# Fitting a nanobody to a mixed apolar and charged surface of RsfS

A surface that mixes exposed hydrophobic side chains with charged ones poses a chemical problem: a binder must shield the former from water without stranding the latter. The site considered here, on the cyanobacterial ribosomal silencing factor RsfS, is of this kind, with aromatic and aliphatic residues on strands and helices bordered by polar groups.

The target sequence is: MPAPAGDPIYCMALSAARAAEEKKGGDIVLLDVSQVSTLADYFLLVSGYSLTQVRAIARAIEEKVWDEWKQTPRRIEGQESASWILIDYADLIVHVIMQQERDYYDLESFWIQAQRVDLPIAG

The starting nanobody sequence is: QWQLVESGGGLVQAGGSLRLSCTASGRISSILVMGWYRQTAGNEREWVAFITSSGRTYYADSVKGRFTISRDNAKNTVYLQMNSLKPEDTAVYYCARRLIPSPFPSLADYWGQGTPVTVSS

Modelled complex:
């Protein structure tokens, strides 16, 4: 699935993905959910492998998105426990998730309904 | 647009049981996740249970072993069987449609109107 040129929400998602990669986030996936949900156009999913790393990834995403796009989230949920942090930028929702939570909920099974979008980040 | 209608709430003694139903206006077989939430006055809605399109179920720790979620795709209905009810289970119970199984109420894109449940001591 090719990257949509000129889409500012996609570009913001790419910035978030790069921040996550810099903090060693794993299994970084961008999903176009616009055809299956009214909540957002994109979900960005990122795995962390410790609660500290999940928090660091979420903070790095907030900082990079602010630096590059001057956008702040409408809300952030789950920061206290950090097993799953949700960062809501309206048309983009970022999920920073402990790997065991991602496995527990079998989140990969839901990608069948959404179209995965290519992210040009180091793999 | 999707409509969700809950029913089955009421007054019950502690230790009793209720079965809630949520009937959808569209086919639930194509819905990735259906779930139940509950809310007390002055608080945010809290997650109770999910069921996925594949039939996998998930429960909040406070209800594990007491509540069972199920679905009947032919009737476009999701059920919540609530056993061993406690006064702490008193709330308005909401049915919701979701894209992914998640504890966050903000990820539900359609909500029912709610069905009140009161558990008396």
């Amino acid at each position: 699935m090719p990257a949509p040129a000129g889409d500012p929400i996609y570009c913001m998602a790419l910035s978030a993905a790069r921040a996550a990669e810099e903090k060693k986030g794993g299994d970084i996936v961008l999903l176009d959910v616009s055809q299956v949900s009214t909540l957002a156009d994109y979900f960005l999913l990122v795995s962390g492998y410790s609660l500290t790393q999940v928090r660091a990834i979420a903070r790095a995403i907030e900082e990079k998105v602010w630096d590059e796009w001057k956008q702040t989230p409408r809300r952030i949920e789950g920061q206290e426990s950090a097993s799953w942090i949700l960062i809501d930028y309206a048309d983009l929702i970022v999920h920073v998730i402990m790997q065991q939570e991602r496995d527990y909920y079998d989140l990969e099974s839901f990608w069948i309904q959404a179209q995965r979008v290519d992210l040009p980040i180091a793999g | 647009q999707w409509q969700l209608v809950e029913s089955g709430g009421g007054l019950v003694q502690a230790g009793g049981s209720l079965r809630l139903s949520c009937t959808a206006s569209g086919r639930i077989s194509s819905i990735l996740v259906m779930g139940w939430y509950r809310q007390t006055a002055g608080n945010e809605r809290e997650w109770v249970a999910f069921i996925t399109s594949s039939g996998r179920t998930y429960y909040a720790d406070s209800v594990k072993g007491r509540f069972t979620i199920s679905r009947d795709n032919a009737k476009n209905t999701v059920y919540l069987q609530m056993n061993s009810l406690k006064p702490e289970d008193t709330a308005v119970y909401y049915c919701a449609r979701r894209l992914i199984p998640s504890p966050f109420p903000s990820l539900a894109d359609y909500w029912g109107q709610g069905t009140p449940v009161t558990v008396s001591s």

Residues are numbered sequentially along each chain, not by an antibody scheme. All structures are predicted, and every effect comes from comparing modelled interfaces rather than from measurement.

Initially, the binder's CDR3 lies across target F43, W84 and L86, while CDR2 meets target Y104, Y105 and D106. All three CDRs touch target F110. Each variant is made from the running best and compared with it.

## 1. Y58→T/L99→Y

The variant Y58→T/L99→Y ranks about level with the starting design. In CDR2, threonine gives up the tyrosine's packing against target Y104 and Y105 and its hydrogen bond to the Y105 backbone, although binder W47 and F50 gain contacts there. In CDR3, Y99 bonds to the backbone of target V36 but loses the leucine's contact with target V33 and F43. Gains and losses may cancel, and the start remains the running best.

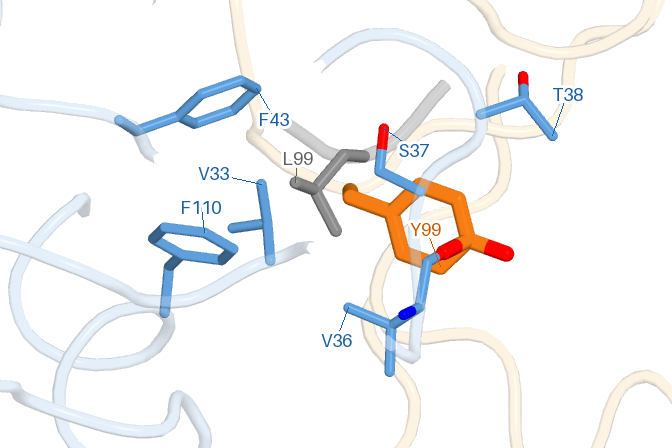
L99→Y is shown near target V33, V36, S37 and F43, with the old side chain gray, the new one orange and target residues blue. Here and below, any dashes link polar atoms that lie close in one sampled model; only those that persist from model to model count as bonds in the text.

## 2. Y58→T/F104→H

With Y58→T/F104→H, predicted binding is weaker. Binder Y58 normally covers target Y104 and Y105, and binder F104 rests on target E77, G78, W84 and L86. The variant cannot be placed reliably, so its contacts are unknown; reducing apolar surface at both sites may be too costly.

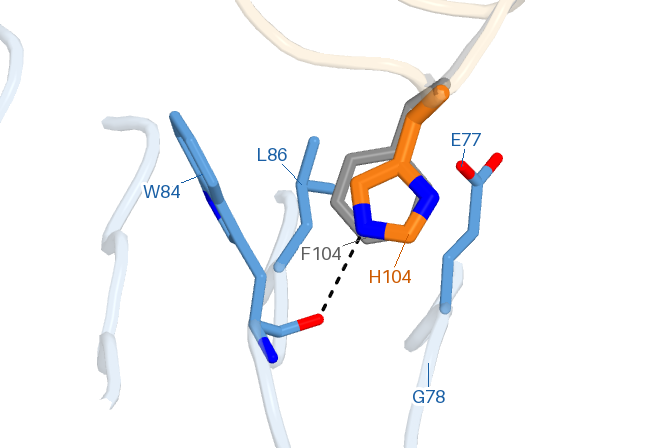
F104→H is shown with target E77, G78, W84 and L86.

## 3. Y58→F/A108→E

Y58→F/A108→E comes out behind in the prediction. Phenylalanine keeps the ring that meets target Y104 and Y105 but lacks a hydroxyl for hydrogen bonding. Glutamate adds charge in CDR3 where alanine only grazes target L39. Either could be a liability, and no dependable complex emerges to distinguish them.

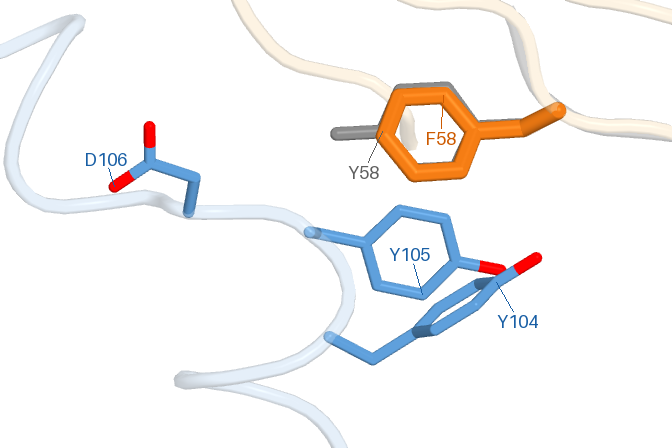
Y58→F is overlaid on the earlier pose beside target Y104, Y105 and D106.

## 4. L107→R/D109→N

The predicted effect of L107→R/D109→N is negative. In the running best, binder L107 lies against target L86, I93 and H95, and binder D109 against target L39. The variant's placement is uncertain, but making this end of CDR3 more positive may suit those largely apolar neighbors poorly.

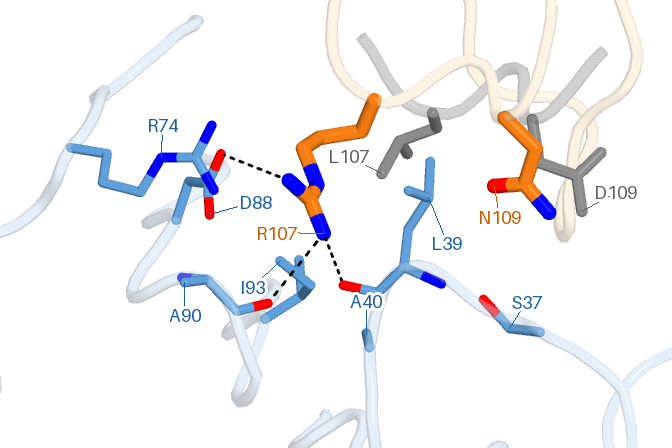
L107→R/D109→N is shown with target L39, R74, D88 and I93.

## 5. I100→F/L107→E

I100→F/L107→E leaves the ranking essentially unchanged and is not kept. Binder F100 retains the isoleucine's contacts with target F43 and F110 while exchanging W84 for L45. Binder E107 loses target I93 but lies against F43, L86 and H95 and hydrogen-bonds to the histidine, which may offset the cost of placing a carboxylate there.

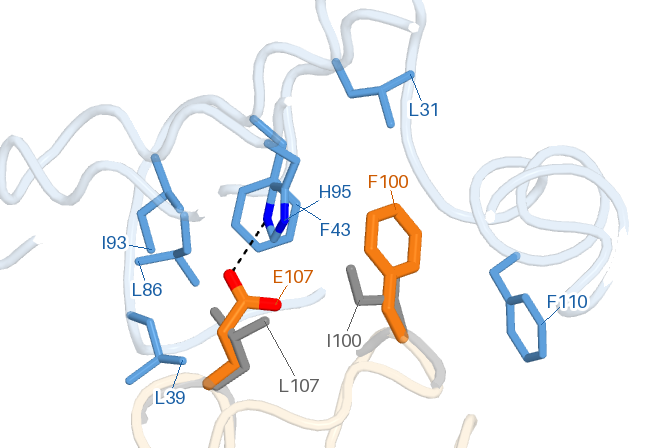
I100→F/L107→E is shown among target F43, L86, H95 and F110.

## 6. R98→G/F104→H

R98→G/F104→H ranks better and becomes the running best. Like the phenylalanine, binder H104 touches target E77, W84 and L86, but it adds hydrogen bonds to E77 and the W84 backbone. A polar ring plausibly suits this mixed patch. Binder P103 also gains contact with target Y105. Neither arginine nor glycine at binder position 98 steadily touches the target, yet glycine could help by relaxing the loop, so the credit cannot be divided.

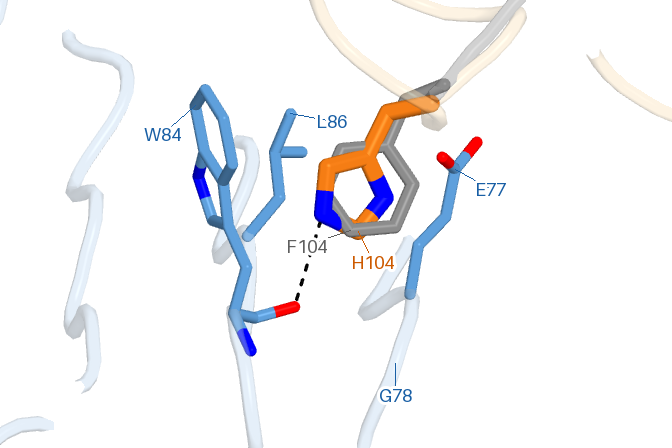
F104→H is shown beside target E77, G78, W84 and L86.

## 7. P105→E/D109→R

P105→E/D109→R is computed to be unfavorable. Binder P105 sits at the margin of target E77, where glutamate could be repelled. Arginine replaces binder D109, which now hydrogen-bonds to target T38 as well as touching L39. Repulsion and a lost bond are only possible explanations, since the model finds no convincing arrangement.

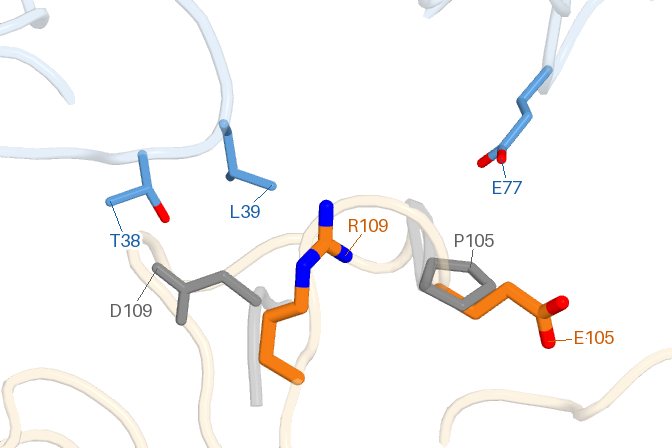
P105→E/D109→R is shown with target T38, L39 and E77.

## 8. I100→M/L107→Y

I100→M/L107→Y ranks worse. Methionine keeps the isoleucine's contacts with target W84, F110 and W111 and extends to target F43, L45, H95 and L107. The binder's new tyrosine keeps target H95 but trades L86 and I93 for F43, and binder R56 loses its bond to the target Y104 backbone. Wider contact at one position evidently does not ensure a better interface.

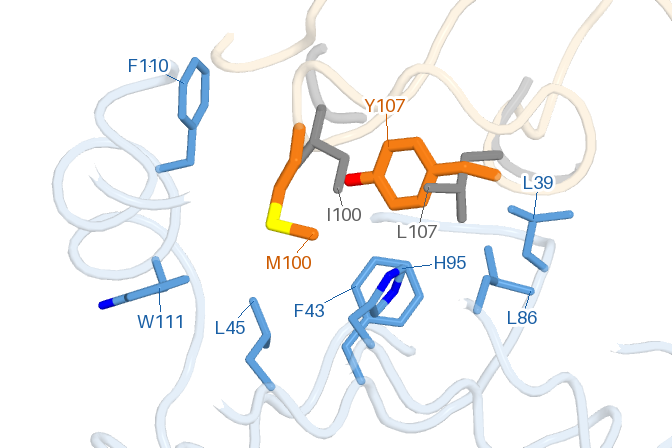
I100→M/L107→Y is shown among target F43, L45, L86, H95, F110 and W111.

## 9. Y58→F/L107→G

The predicted effect of Y58→F/L107→G is roughly neutral, and the running best stands. Binder F58 still covers target Y104 and Y105 without the backbone bond, while glycine surrenders nearly all the leucine's packing. Binder H104 loses its bond to target E77, but the binder S106 backbone gains one, and binder I100 reaches target H95. Such rearrangement may compensate for the missing leucine.

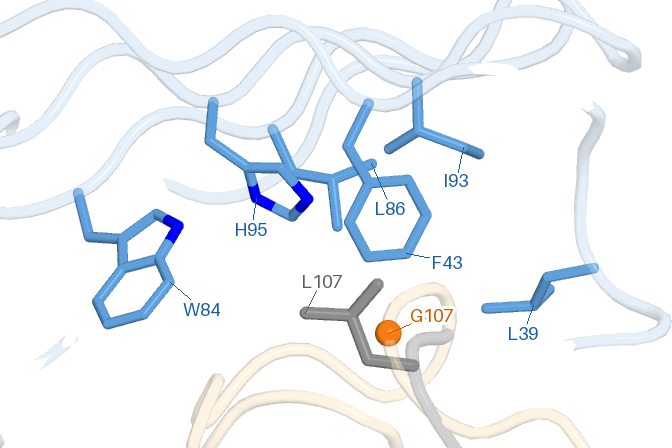
L107→G is shown with target L39, L86, I93 and H95.

## 10. Y58→N/D109→S

Predicted binding is weaker for Y58→N/D109→S. Asparagine touches and hydrogen-bonds to target Y104 but lets go of Y105, which binder F50 now contacts. Serine keeps none of the aspartate's hold on target T38 and L39, and binder L99 loses target V33. Losses on both flanks of the site probably contribute.

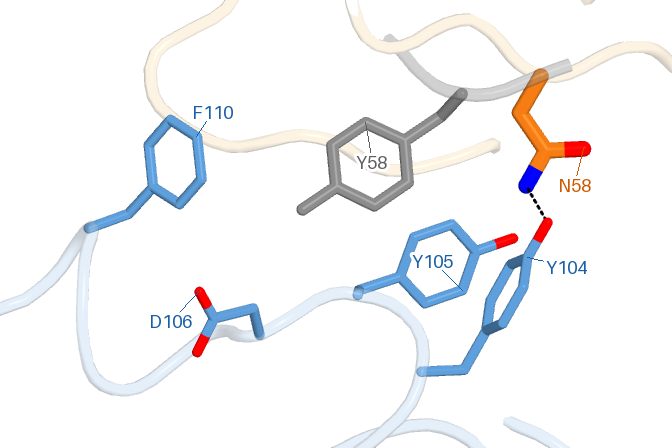
Y58→N is shown with target Y104, Y105, D106 and F110.

## 11. L99→Y/S106→A

L99→Y/S106→A comes out ahead in the prediction, and both changes are carried forward. Unlike in variant 1, binder Y99 preserves the leucine's contacts with target V33, V36 and F43. Alanine exchanges the serine's hydrogen bonds to target R75 and E77 for packing against L86. Binder F50 gains target Y105, and binder Y58 replaces R56 in bonding to the target Y104 backbone. Better apolar burial may outweigh polar bonds for which water competes.

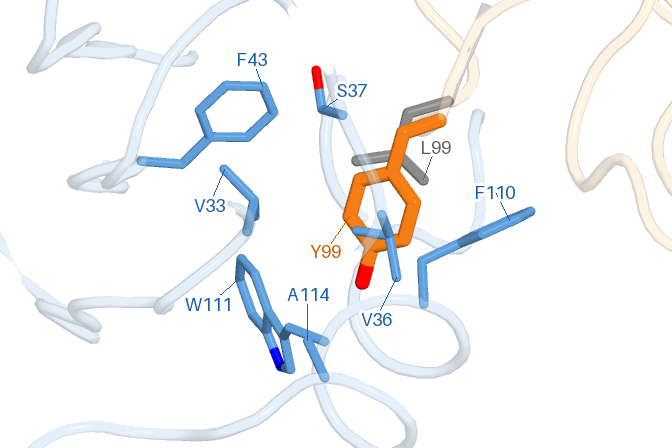
L99→Y is shown among target V33, V36, F43 and F110.

## 12. L32→G/I100→L

L32→G/I100→L is computed to be favorable and gives the new running best. Glycine in CDR1 largely withdraws from target F110, which binder L100 and Y99 now contact. L100 also keeps the isoleucine's contact with target F43, though not with target L107. Elsewhere, binder L107 gains target W84, and binder A106 loses its packing against target L86. Removing CDR1 bulk may let CDR3 settle around the F110 ring.

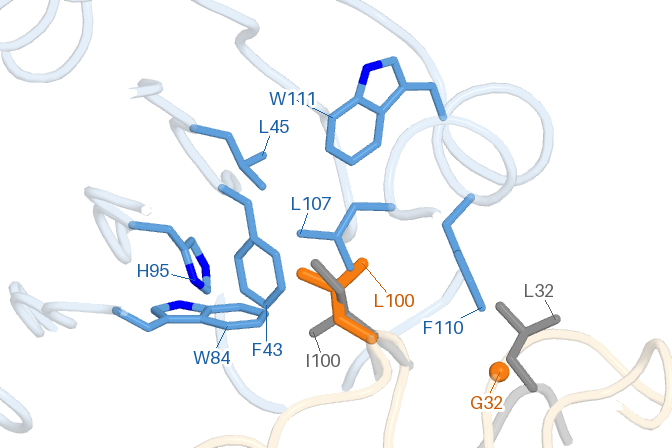
L32→G/I100→L is shown with target F43, W84, L107 and F110.

## 13. V33→Y/Y110→A

V33→Y/Y110→A makes no clear difference in the prediction and is set aside. Binder V33 touches target F110, and binder Y110 touches target T38, whereas neither replacement holds a steady contact. Binder P101 also loses target Y105. The contacts do not explain why these losses are tolerated.

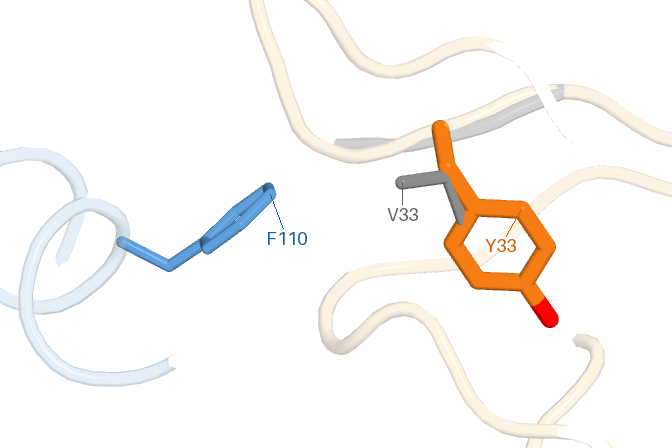
Binder V33→Y is shown with target F110.

## 14. R56→K/P103→N

Predicted binding is stronger with R56→K/P103→N, which becomes the running best. Lysine preserves the arginine's salt bridge to target D106. Asparagine only brushes target Y105, against which the proline packs, while binder Y99 gains target Q113. These small shifts do not clearly account for the gain, although replacing a proline may free CDR3 to fit better.

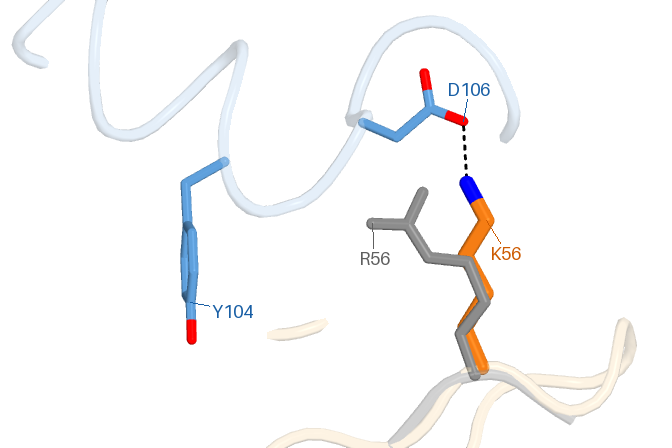
R56→K is shown beside target Y104 and D106.

## 15. L107→Q/D109→L

L107→Q/D109→L ranks far worse. Glutamine replaces a leucine lying against target W84, L86 and H95, and the new leucine cannot reproduce the aspartate's side-chain hydrogen bonding at the target T38 backbone. No reliable complex is obtained. Every variant that replaces binder D109 has fallen behind, which suggests that it matters, although it is never changed alone.

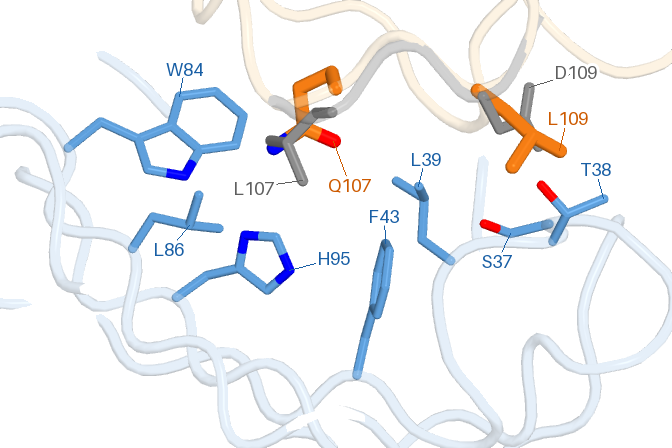
L107→Q/D109→L is overlaid on the earlier pose near target T38, L39, W84, L86 and H95.

## 16. T52→I/S102→G

The predicted effect of T52→I/S102→G is strongly negative. Isoleucine in CDR2 touches target F110 as threonine does, while glycine loses most of the serine's contact with target W84. Binder L107 leaves target H95, although binder H104 and A106 gain bonds to target E77. The contacts hardly explain so large a decline; crowding at position 52 or a slacker CDR3 might.

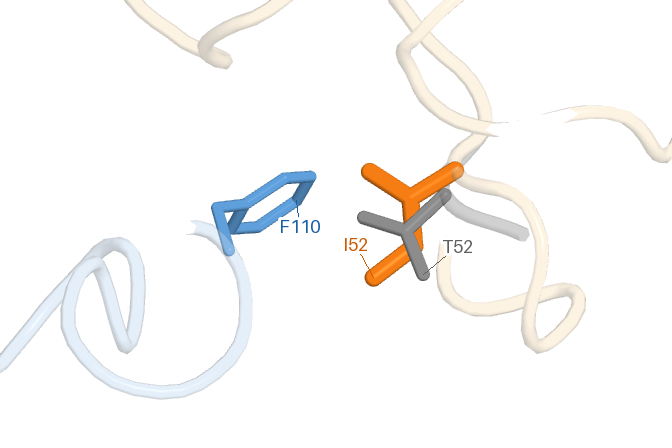
T52→I is shown beside target F110.

## 17. Y99→V/A106→L

Y99→V/A106→L comes out far behind in the prediction. Binder Y99 spans target V33, V36, F43, F110 and Q113 and bonds to the F110 backbone, a reach that valine is unlikely to match. Leucine adds bulk where alanine skims target L39, R75, E77 and L86. With no trustworthy placement, both lost packing and crowding remain conjectures.

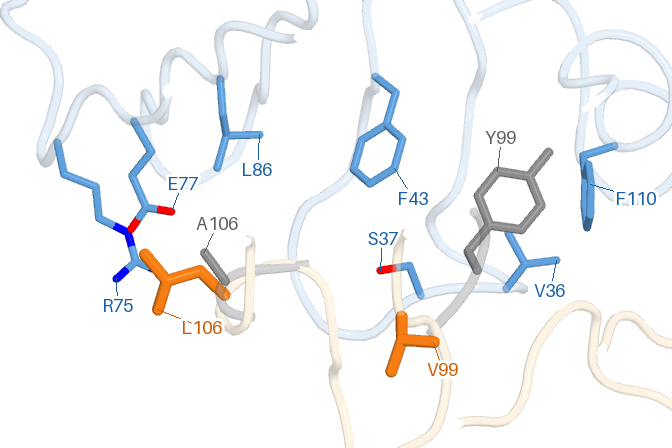
Y99→V/A106→L is overlaid on the earlier pose with target V36, F43, R75, E77 and F110.

## 18. P101→W/L107→T

Predicted binding is much weaker with P101→W/L107→T. Binder P101 fits among target Y105, L107 and F110, where tryptophan may be too large and would also remove a backbone restraint. Threonine offers less apolar surface than binder L107 does to target W84, L86 and H95. The modelled complex is too uncertain to separate these effects.

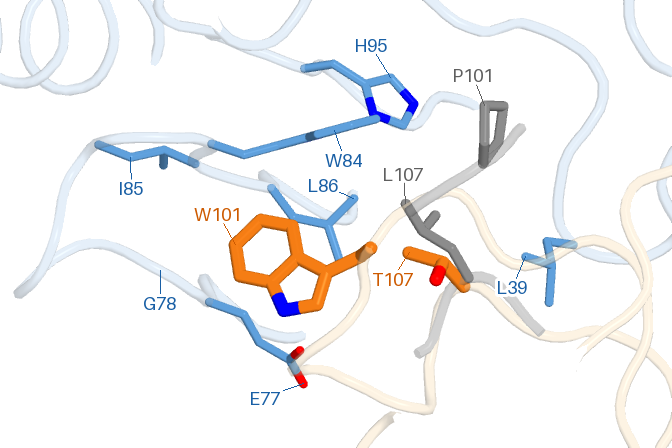
P101→W/L107→T is overlaid on the earlier pose near target W84, L86 and H95.

## The resulting design and the preferences of the site

The overall best is variant 14, which ranks far better than the start and has a confidently predicted interface. It carries L32→G/R56→K/R98→G/L99→Y/I100→L/P103→N/F104→H/S106→A.

Its sequence is: QWQLVESGGGLVQAGGSLRLSCTASGRISSIGVMGWYRQTAGNEREWVAFITSSGKTYYADSVKGRFTISRDNAKNTVYLQMNSLKPEDTAVYYCARGYLPSNHPALADYWGQGTPVTVSS

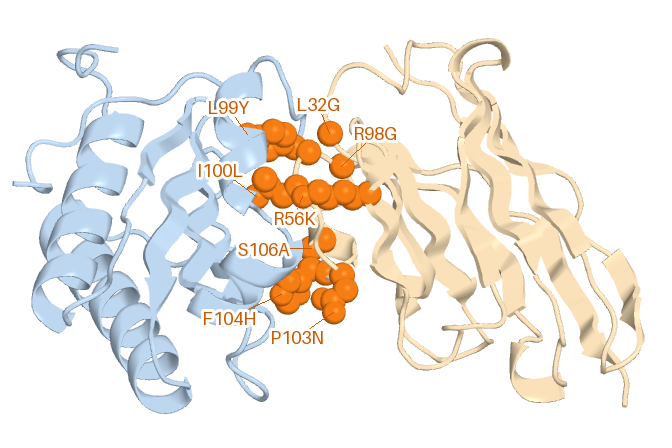
The final complex is shown with the target pale blue, the binder pale orange and the side chains that differ from the start as orange spheres.

Because the changes come in pairs, preferences at single positions are inferences. The predictions favor a hydrophobic CDR3 center around target F43 and F110: a far-reaching tyrosine at binder position 99, leucine at 100 and a compact proline at 101. Beside target W84, they favor serine at binder position 102 and a hydrogen-bonding ring at 104. Small residues at binder positions 32, 98 and 106 accompany gains. Leucine suits binder position 107, although glutamate and glycine are tolerated in particular pairings.

At the rim, the favored binder has an aromatic residue at 58 against target Y104 and Y105, a positive charge at 56 facing target D106, and aspartate at 109 bonding to target T38. The predictions argue against replacing that aspartate, and against pairings that add bulk at binder positions 52, 101 or 106 while trimming side chains at 102, 107 or 99, respectively.